# Side-Chain Choices in a Nanobody Against a RelE/ParE Toxin

Our target is a RelE/ParE family toxin from a type II toxin-antitoxin system of Prevotellaceae: MVKIRVLPPTQEDIRYCIEYARDEFGRKCVLRWKKELEAIYARLIMFPLSYSPEPILKDFHRDYRSALLMDNFKLIYRYDKERDEIVIVDIWYTKRSQQALLRQFKRKL

Our starting binder is a nanobody of 118 residues: QVQLVESGGGMVQPGGSLRLSCAASGFIFKDYVMSWVRRAPGKGPEWVSTIARDGSVTNYADSVKGRFTISRDNAKNTLYLQMNSLKPEDTALYYCAAVNVPLKIEHWGQGTQVTVSS

The predicted pose of the binder on its target:
């Protein structure tokens, strides 16, 4: 079975997003965050490559893909075929500029 | 004795509708994220739709968005797929799949055939 590994700084970013959702929008928003993540992870376990390649990362030599999350976020991942492992690399708030998202992404590499 | 049994397939004209069911037994249905997957003749499996454990989050492949509706009834241990505006390219063997993410367990059904032709 495919394993899911969330990079430690990305795990912290996801935790921050959920804490922010709790503080600003309450418990129902937190529950929706967790349910959407679980649905994404379930799909990735069955079909690691079923989400589309991320267009703004096309020039990187690894195949980075993205899944929409909570309307305005993207979960950025790659599939490591040799380890049979999904690596969750980054989480993006899609209202930020492309340049800002690229700078954040490069720091996670 | 884990079982996922799909039903409701058949032949239908383009533009028609079908409702698939997937009856689950032998595991705690409400603890699993459920999906529909299809395999067209001569092709590999294609993800169709996923629904969260409590039914509150749903996602669809672009090819079926707006035409198909996934739902579940946890009291009846049953997953559904309402398929409207069917096209010939929807012709496939349709499977239900169950995933428990924390325990890393997946179960698959045997499939029900959907054929869309004139």
């Amino acid at each position: 079975m495919v394993k899911i590994r969330v990079l430690p700084p990305t795990q912290e970013d996801i935790r921050y997003c959920i804490e922010y959702a709790r503080d600003e929008f309450g418990r129902k928003c937190v529950l929706r965050w967790k349910k959407e993540l679980e649905a994404i992870y379930a799909r990735l376990i069955m079909f690691p490559l079923s989400y589309s390649p991320e267009p703004i990362l096309k020039d990187f030599h690894r195949d980075y893909r993205s899944a929409l999350l909570m309307d305005n976020f993207k979960l950025i991942y790659r599939y490591d075929k040799e380890r049979d492992e999904i690596v969750i690399v980054d989480i993006w708030y899609t209202k930020r500029s492309q340049q800002a998202l690229l700078r954040q992404f490069k720091r996670k590499l | 004795q884990v079982q996922l049994v799909e039903s409701g397939g058949g032949m239908v004209q383009p533009g028609g509708s079908l409702r698939l069911s997937c009856a689950a037994s032998g595991f705690i249905f409400k603890d699993y994220v459920m999906s529909w997957v299809r395999r067209a003749p001569g092709k590999g499996p294609e993800w169709v739709s996923t629904i969260a454990r409590d039914g509150s989050v749903t996602n669809y492949a672009d090819s079926v968005k707006g035409r198909f509706t996934i739902s579940r009834d946890n009291a009846k241990n049953t997953l559904y797929l309402q398929m409207n505006s069917l096209k010939p390219e929807d012709t496939a063997l349709y499977y239900c799949a169950a995933v428990n993410v924390p325990l890393k367990i997946e179960h698959w059904g045997q499939g029900t055939q959907v054929t869309v032709s004139s």

The site is mostly helical. It runs from the target's charged Arg32, Lys35, Glu36 and Glu38, past its small Ala39 and Ala42, to its hydrophobic Ile45, Met46 and Phe47, with its Met1 nearby. The nanobody meets this surface with its three binding loops (CDR1, CDR2 and CDR3) and part of its framework. Numbering is sequential along each chain and follows no antibody scheme.

Every structure and binding outcome here is computed rather than measured. Each design is made from the best design so far, and its mutations carry forward only if predicted binding improves.

## 1. Ile105→Leu

Say we put Ile105→Leu into the binder: gain, loss, or no real change? No real change is predicted. Both isomers only graze target Met1 from CDR3. Binder Val57 picks up a contact with target Arg32, without evident benefit.

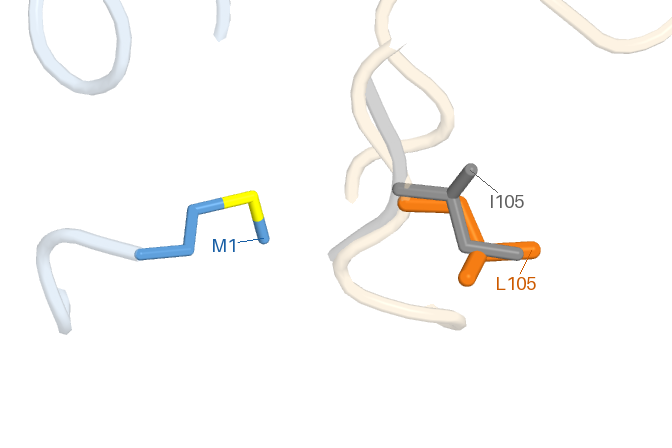
Ile105→Leu beside target Met1, with the old side chain gray, the new one orange and the target blue. Throughout, dashed lines are the polar contacts of just the one model drawn; some don't hold up in repeat predictions, and the text doesn't count them.

## 2. Val99→Tyr

Does the Val99→Tyr variant bind more tightly than the best design so far? No, predicted binding is far weaker. This CDR3 valine rests against target Ala42 and Met46, whereas the tyrosine cannot be placed reliably. A large ring probably does not fit so close to the helix.

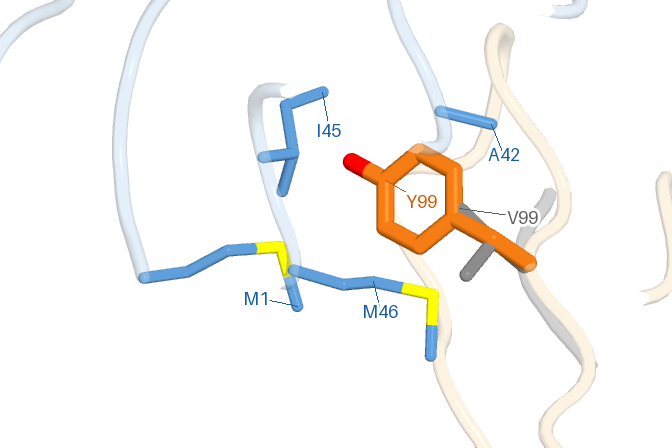
Val99→Tyr with target Met1, Ala42, Ile45 and Met46.

## 3. Val101→Tyr

True or false: Val101→Tyr would favor binding? False, it is predicted to disfavor binding strongly. From CDR3, valine touches target Glu38, Tyr41, Ala42 and Ile45. Tyrosine keeps only Ile45 of these while reaching target Ile4, and binder Ser35 loses target Met46. The ring seems too large for the spot that valine fills.

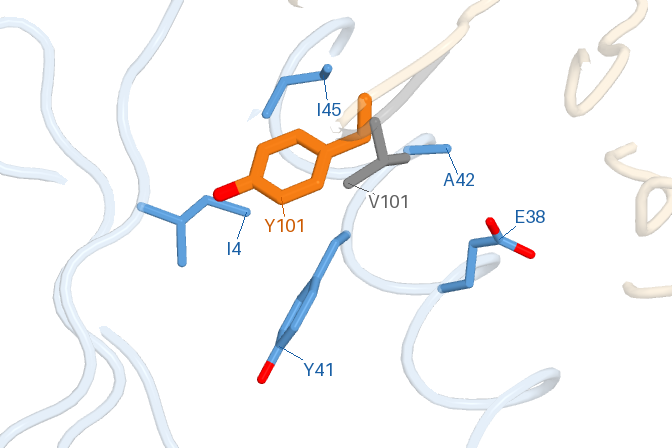
Val101→Tyr with target Ile4, Glu38, Tyr41, Ala42 and Ile45.

## 4. Val33→Ile

What is the expected affinity change for Val33→Ile? A decrease. Both CDR1 side chains lie against target Glu38 and Ala42, so the contacts alone do not explain it. Perhaps even one extra carbon crowds this position.

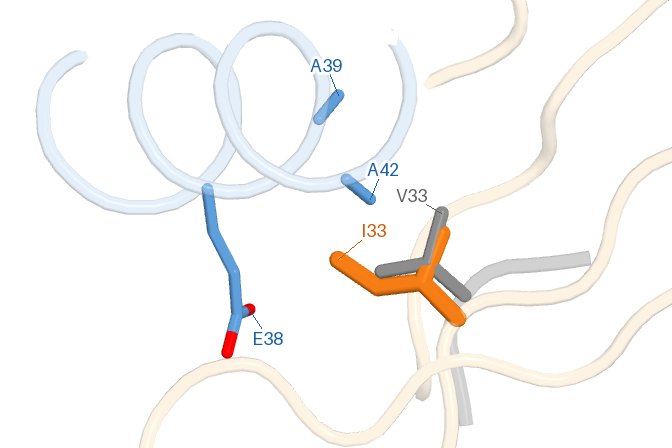
Val33→Ile with target Glu38, Ala39 and Ala42.

## 5. Ala52→Ser

Suppose we swap in Ala52→Ser: is that an upgrade? Yes, a predicted upgrade, and it carries forward. Alanine has no lasting contact with the target, while serine brushes target Lys35, and binder Val57 now settles against that lysine too. A small hydroxyl may help CDR2 sit around the charged side chain.

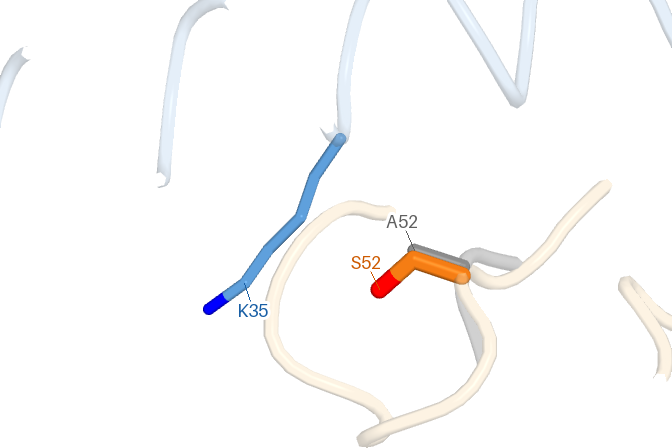
Ala52→Ser beside target Lys35.

## 6. Tyr32→Phe, Thr50→Val and Leu103→Arg

Say we combine Tyr32→Phe, Thr50→Val and Leu103→Arg: gain, loss, or no real change? A predicted gain, so all three stay. Binder positions 32 in CDR1 and 103 in CDR3 make no steady target contact before or after. In CDR2, valine meets target Ala39 just as threonine does, but with a methyl in place of the hydroxyl. That may suit a nonpolar partner, though we cannot credit any one mutation.

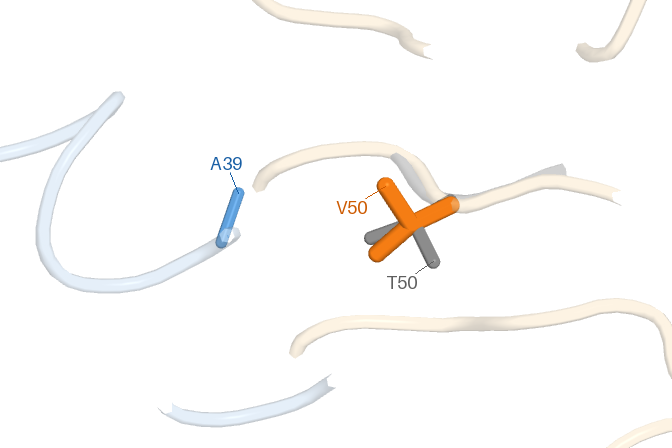
Thr50→Val beside target Ala39.

## 7. Ala97→Ile, Asn100→Val and Ile105→Val

Does a design with Ala97→Ile, Asn100→Val and Ile105→Val bind more tightly? No, modelled binding is much weaker. Within CDR3, Ile97 presses on target Met46, which alanine only skims, position 100 still has no steady partner, and Val105 gives up a slight touch on target Met1. Elsewhere, binder Val101 loses target Ile45, and binder Trp108 loses target Met46 and Phe47. Together the mutations appear to disturb the hydrophobic end of the interface.

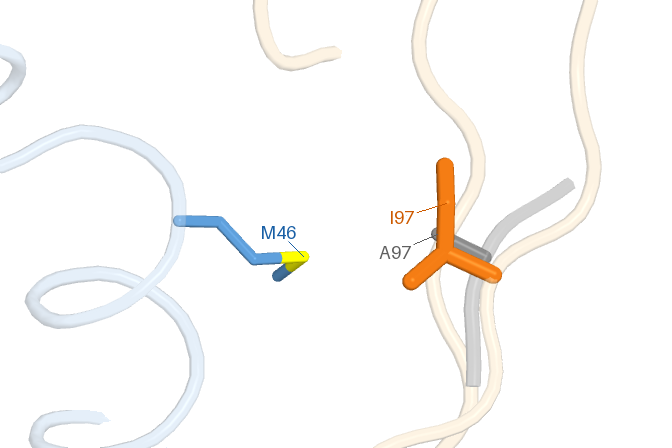
Ala97→Ile beside target Met46.

## 8. Ser35→Gly, Asp54→Thr and Ala97→Phe

True or false: Ser35→Gly, Asp54→Thr and Ala97→Phe together would favor binding? False, the computed loss is large. Glycine in CDR1 drops serine's contact with target Met46, and threonine in CDR2 trades a salt bridge with target Lys35 for a hydrogen bond. Binder Val50 also leaves target Ala39. Binder Phe97 and Glu106 gain packing against target Met46, apparently too little compensation, but the three effects cannot be separated.

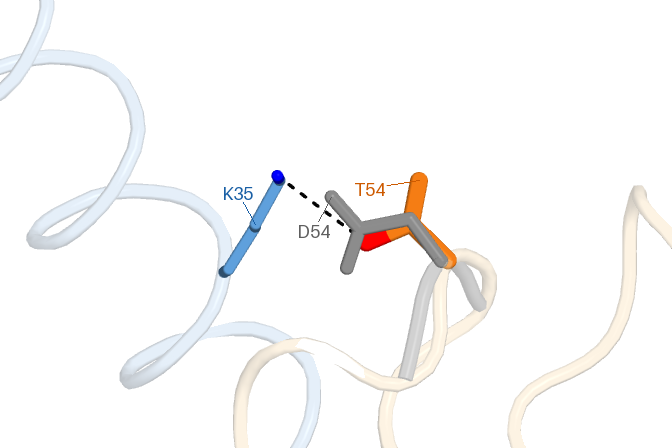
Asp54→Thr beside target Lys35.

## 9. Asn100→Leu

What affinity change should we expect from Asn100→Leu? A large predicted decrease. Neither side chain steadily touches the target, yet binder Val101 loses target Ile45, and binder Trp108 loses target Met46 and Phe47. The same losses appear in design 7, which also makes position 100 hydrophobic. This suggests that the polar asparagine supports the shape of CDR3, so a residue can matter without touching the target.

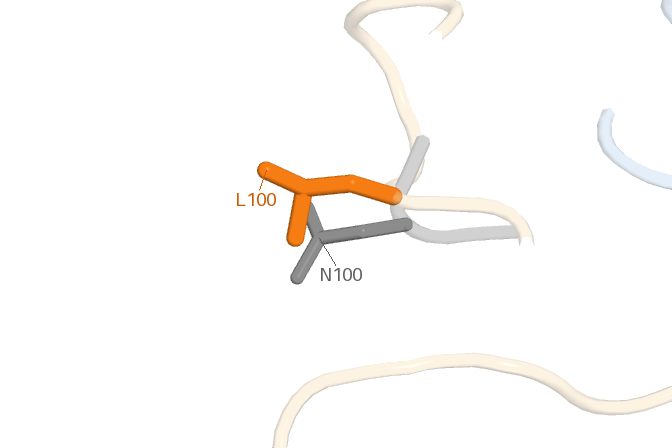
Asn100→Leu, with no target residue near enough to draw.

## 10. Asp54→Ser, Ser56→Gly and Thr58→Ala

Suppose we introduce Asp54→Ser, Ser56→Gly and Thr58→Ala: would that be an upgrade? No, a steep predicted downgrade. Beforehand, target Lys35 has a salt bridge with binder Asp54 and a hydrogen bond with binder Ser56, while binder Thr58 has no regular target partner. The new CDR2 residues cannot be positioned with confidence, so losing hold of the lysine is only a plausible explanation.

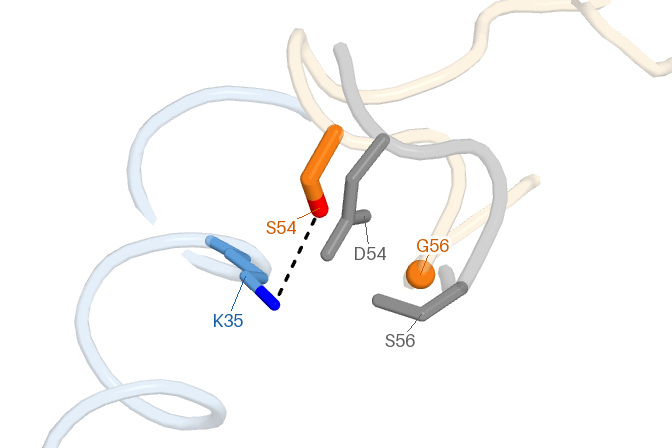
Asp54→Ser and Ser56→Gly beside target Lys35.

## 11. Ser56→Arg

Say we make Ser56→Arg: gain, loss, or no real change? A predicted loss. Serine's hydrogen bond to target Lys35 gives way to a positive charge close to that positive lysine, and binder Val57 slips off target Arg32. Charge repulsion is the likely cause.

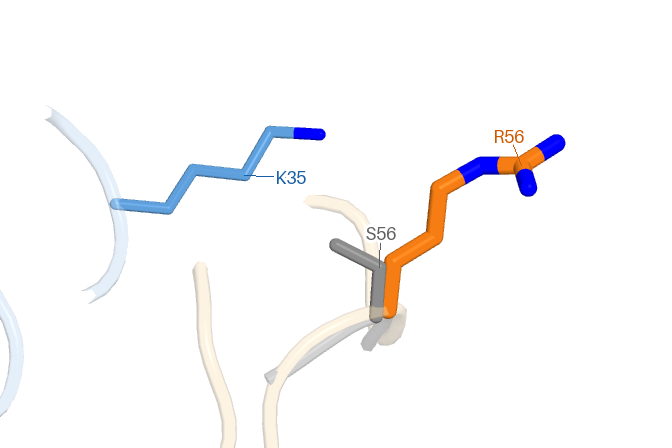
Ser56→Arg beside target Lys35.

## 12. Val33→Met

Does the Val33→Met variant hold the target more tightly? No, its computed binding is far weaker. Methionine keeps target Glu38 and Ala42 and adds target Ala39. However, binder Val50 loses that same alanine, and binder Arg53 no longer lies against that glutamate. The longer side chain seems to displace its neighbors.

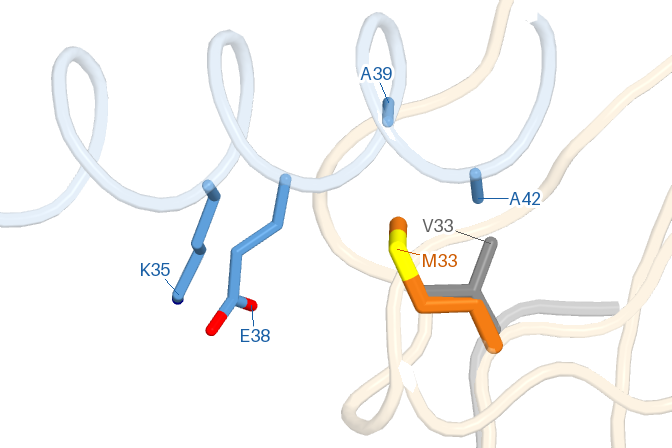
Val33→Met with target Lys35, Glu38, Ala39 and Ala42.

## 13. Glu106→Leu

True or false: Glu106→Leu would favor binding? True, according to the prediction, and it joins the best design so far. The CDR3 glutamate only skims target Met1, Ile45 and Met46, whereas leucine sits firmly against that Met46. These target residues are all hydrophobic, so a nonpolar side chain probably suits them better than a carboxylate, which is costly to remove from water.

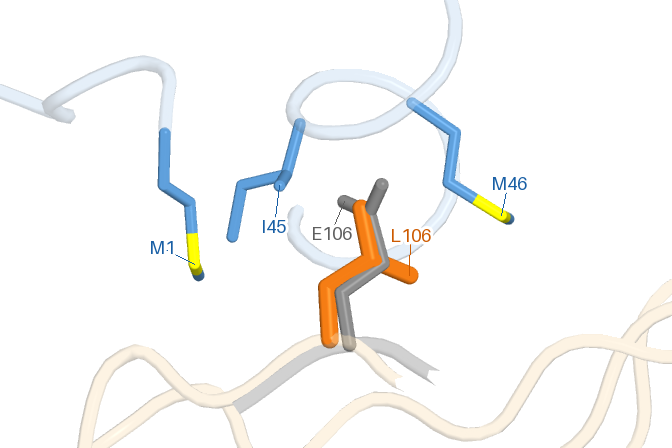
Glu106→Leu with target Met1, Ile45 and Met46.

## 14. Ile105→Glu

What is the expected affinity change for Ile105→Glu? None to speak of. Glutamate, like isoleucine, makes only glancing contact with target Met1. Since leucine is tolerated too, this side chain probably contributes little to the interface.

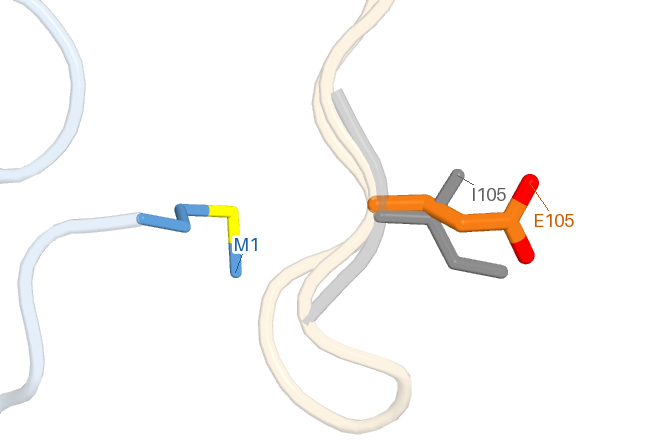
Ile105→Glu beside target Met1.

## 15. Val33→Trp

Suppose we swap in Val33→Trp: is that an upgrade? No, a large modelled downgrade. Tryptophan keeps valine's partners, adds target Lys35 and Ala39, and hydrogen-bonds to target Glu38. Meanwhile, binder Arg53, Asp54 and Val57 lose their packing against target Glu38, Lys35 and Arg32, respectively. The extra contacts appear to come at the expense of CDR2.

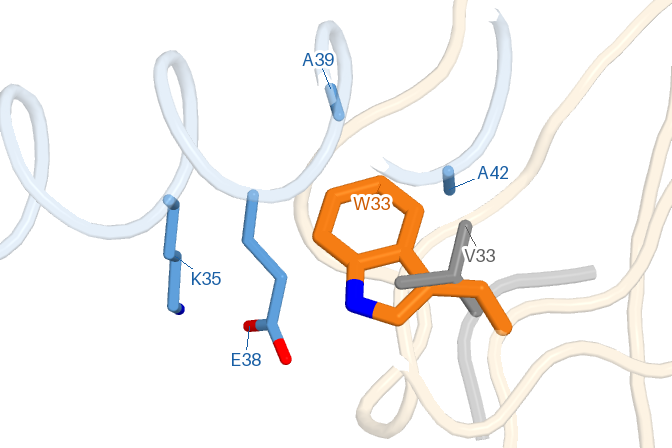
Val33→Trp with target Lys35, Glu38, Ala39 and Ala42.

## 16. Ala97→Ser

Say we introduce Ala97→Ser: gain, loss, or no real change? No real change in predicted binding, so alanine stays. Both residues lightly touch target Met46, and the added hydroxyl seems small enough to be accommodated.

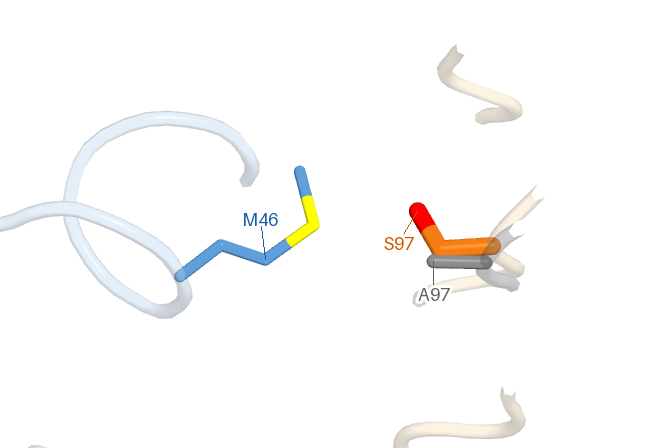
Ala97→Ser beside target Met46.

## 17. Ile28→Thr

Does the Ile28→Thr variant bind more tightly than the best design so far? No, predicted binding is essentially unchanged. Neither residue engages the target from this part of CDR1, which may be why the added polarity matters so little.

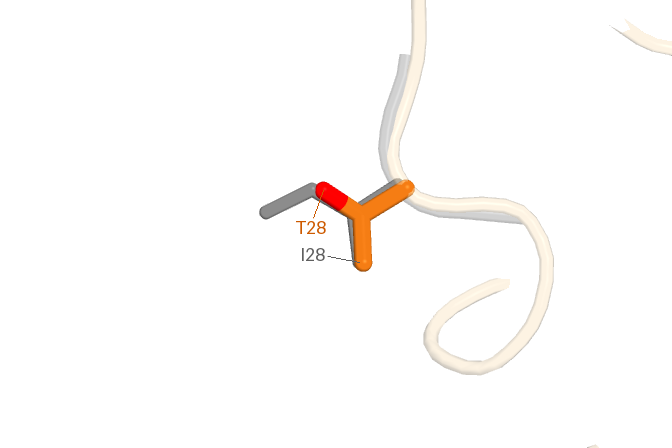
Ile28→Thr, with no target residue near enough to draw.

## 18. Val101→Phe

True or false: Val101→Phe would favor binding? False, it is predicted to weaken binding. Phenylalanine keeps the target's Tyr41 and Ile45 and reaches its Ile4, but leaves its Glu38 and Ala42. A new contact between binder Val99 and target Ile45 does not make up the difference. As with tyrosine, the ring seems unable to nestle where valine does.

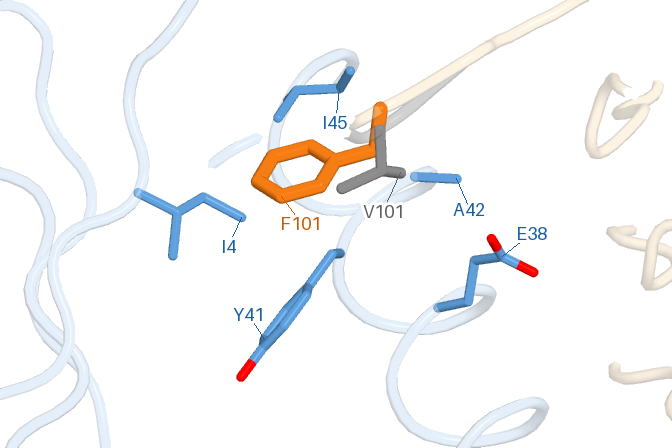
Val101→Phe with target Ile4, Glu38, Tyr41, Ala42 and Ile45.

## 19. Asp54→Glu, Ser56→Ile and Val57→Thr

What is the expected affinity change for Asp54→Glu, Ser56→Ile and Val57→Thr together? A large decrease. Glutamate preserves the salt bridge to target Lys35. Isoleucine, however, loses serine's hydrogen bond to that lysine and a backbone hydrogen bond to target Arg32, while threonine gives up valine's packing against target Arg32, Lys35 and Glu36. Both now merely brush the lysine. We cannot single out one mutation, but the salt bridge alone appears insufficient.

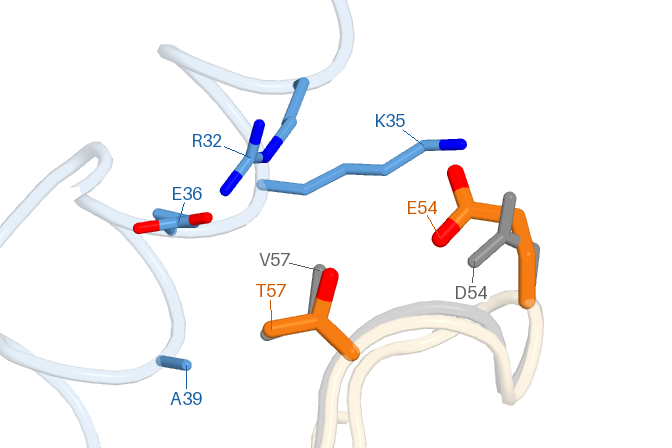
Val57→Thr and Asp54→Glu with target Arg32, Lys35, Glu36 and Ala39.

## What does this target want from a binder?

The best design overall is design 13, which carries Tyr32→Phe, Thr50→Val, Ala52→Ser, Leu103→Arg and Glu106→Leu. It is predicted to bind far better than the start, with a confidently modelled interface.

Its sequence is: QVQLVESGGGMVQPGGSLRLSCAASGFIFKDFVMSWVRRAPGKGPEWVSVISRDGSVTNYADSVKGRFTISRDNAKNTLYLQMNSLKPEDTALYYCAAVNVPRKILHWGQGTQVTVSS

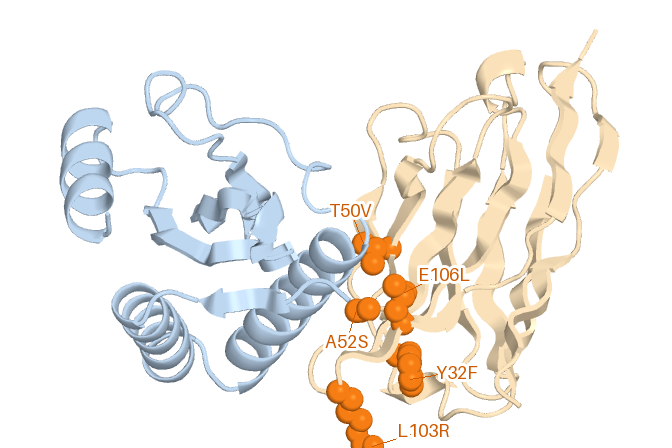
The final complex, with the target pale blue, the binder pale orange and the side chains that differ from the start as orange spheres.

At the charged end of the site, the predictions favor complementary polar side chains in CDR2. Binder Arg53 pairs with target Glu38, while the binder's acidic Asp54 and small Ser52 and Ser56 gather around target Lys35, with binder Val57 packed alongside.

In the middle, they favor compact valines at binder positions 33, 99 and 101, all against target Ala42. Every larger replacement tried there lowers predicted binding, even when the new side chain touches more of the target.

At the hydrophobic end, they favor leucine over glutamate at binder position 106. It joins binder Ser35 and Trp108 on target Met46, while the binder's framework residues Val37, Pro45 and Trp47 cover target Phe47.

The predictions tolerate the single mutations tried at binder positions 28 and 105, and serine at 97. They argue against extra bulk at the central valines, a positive charge beside target Lys35, stripping away CDR2's polar contacts, and a hydrophobic replacement for binder Asn100.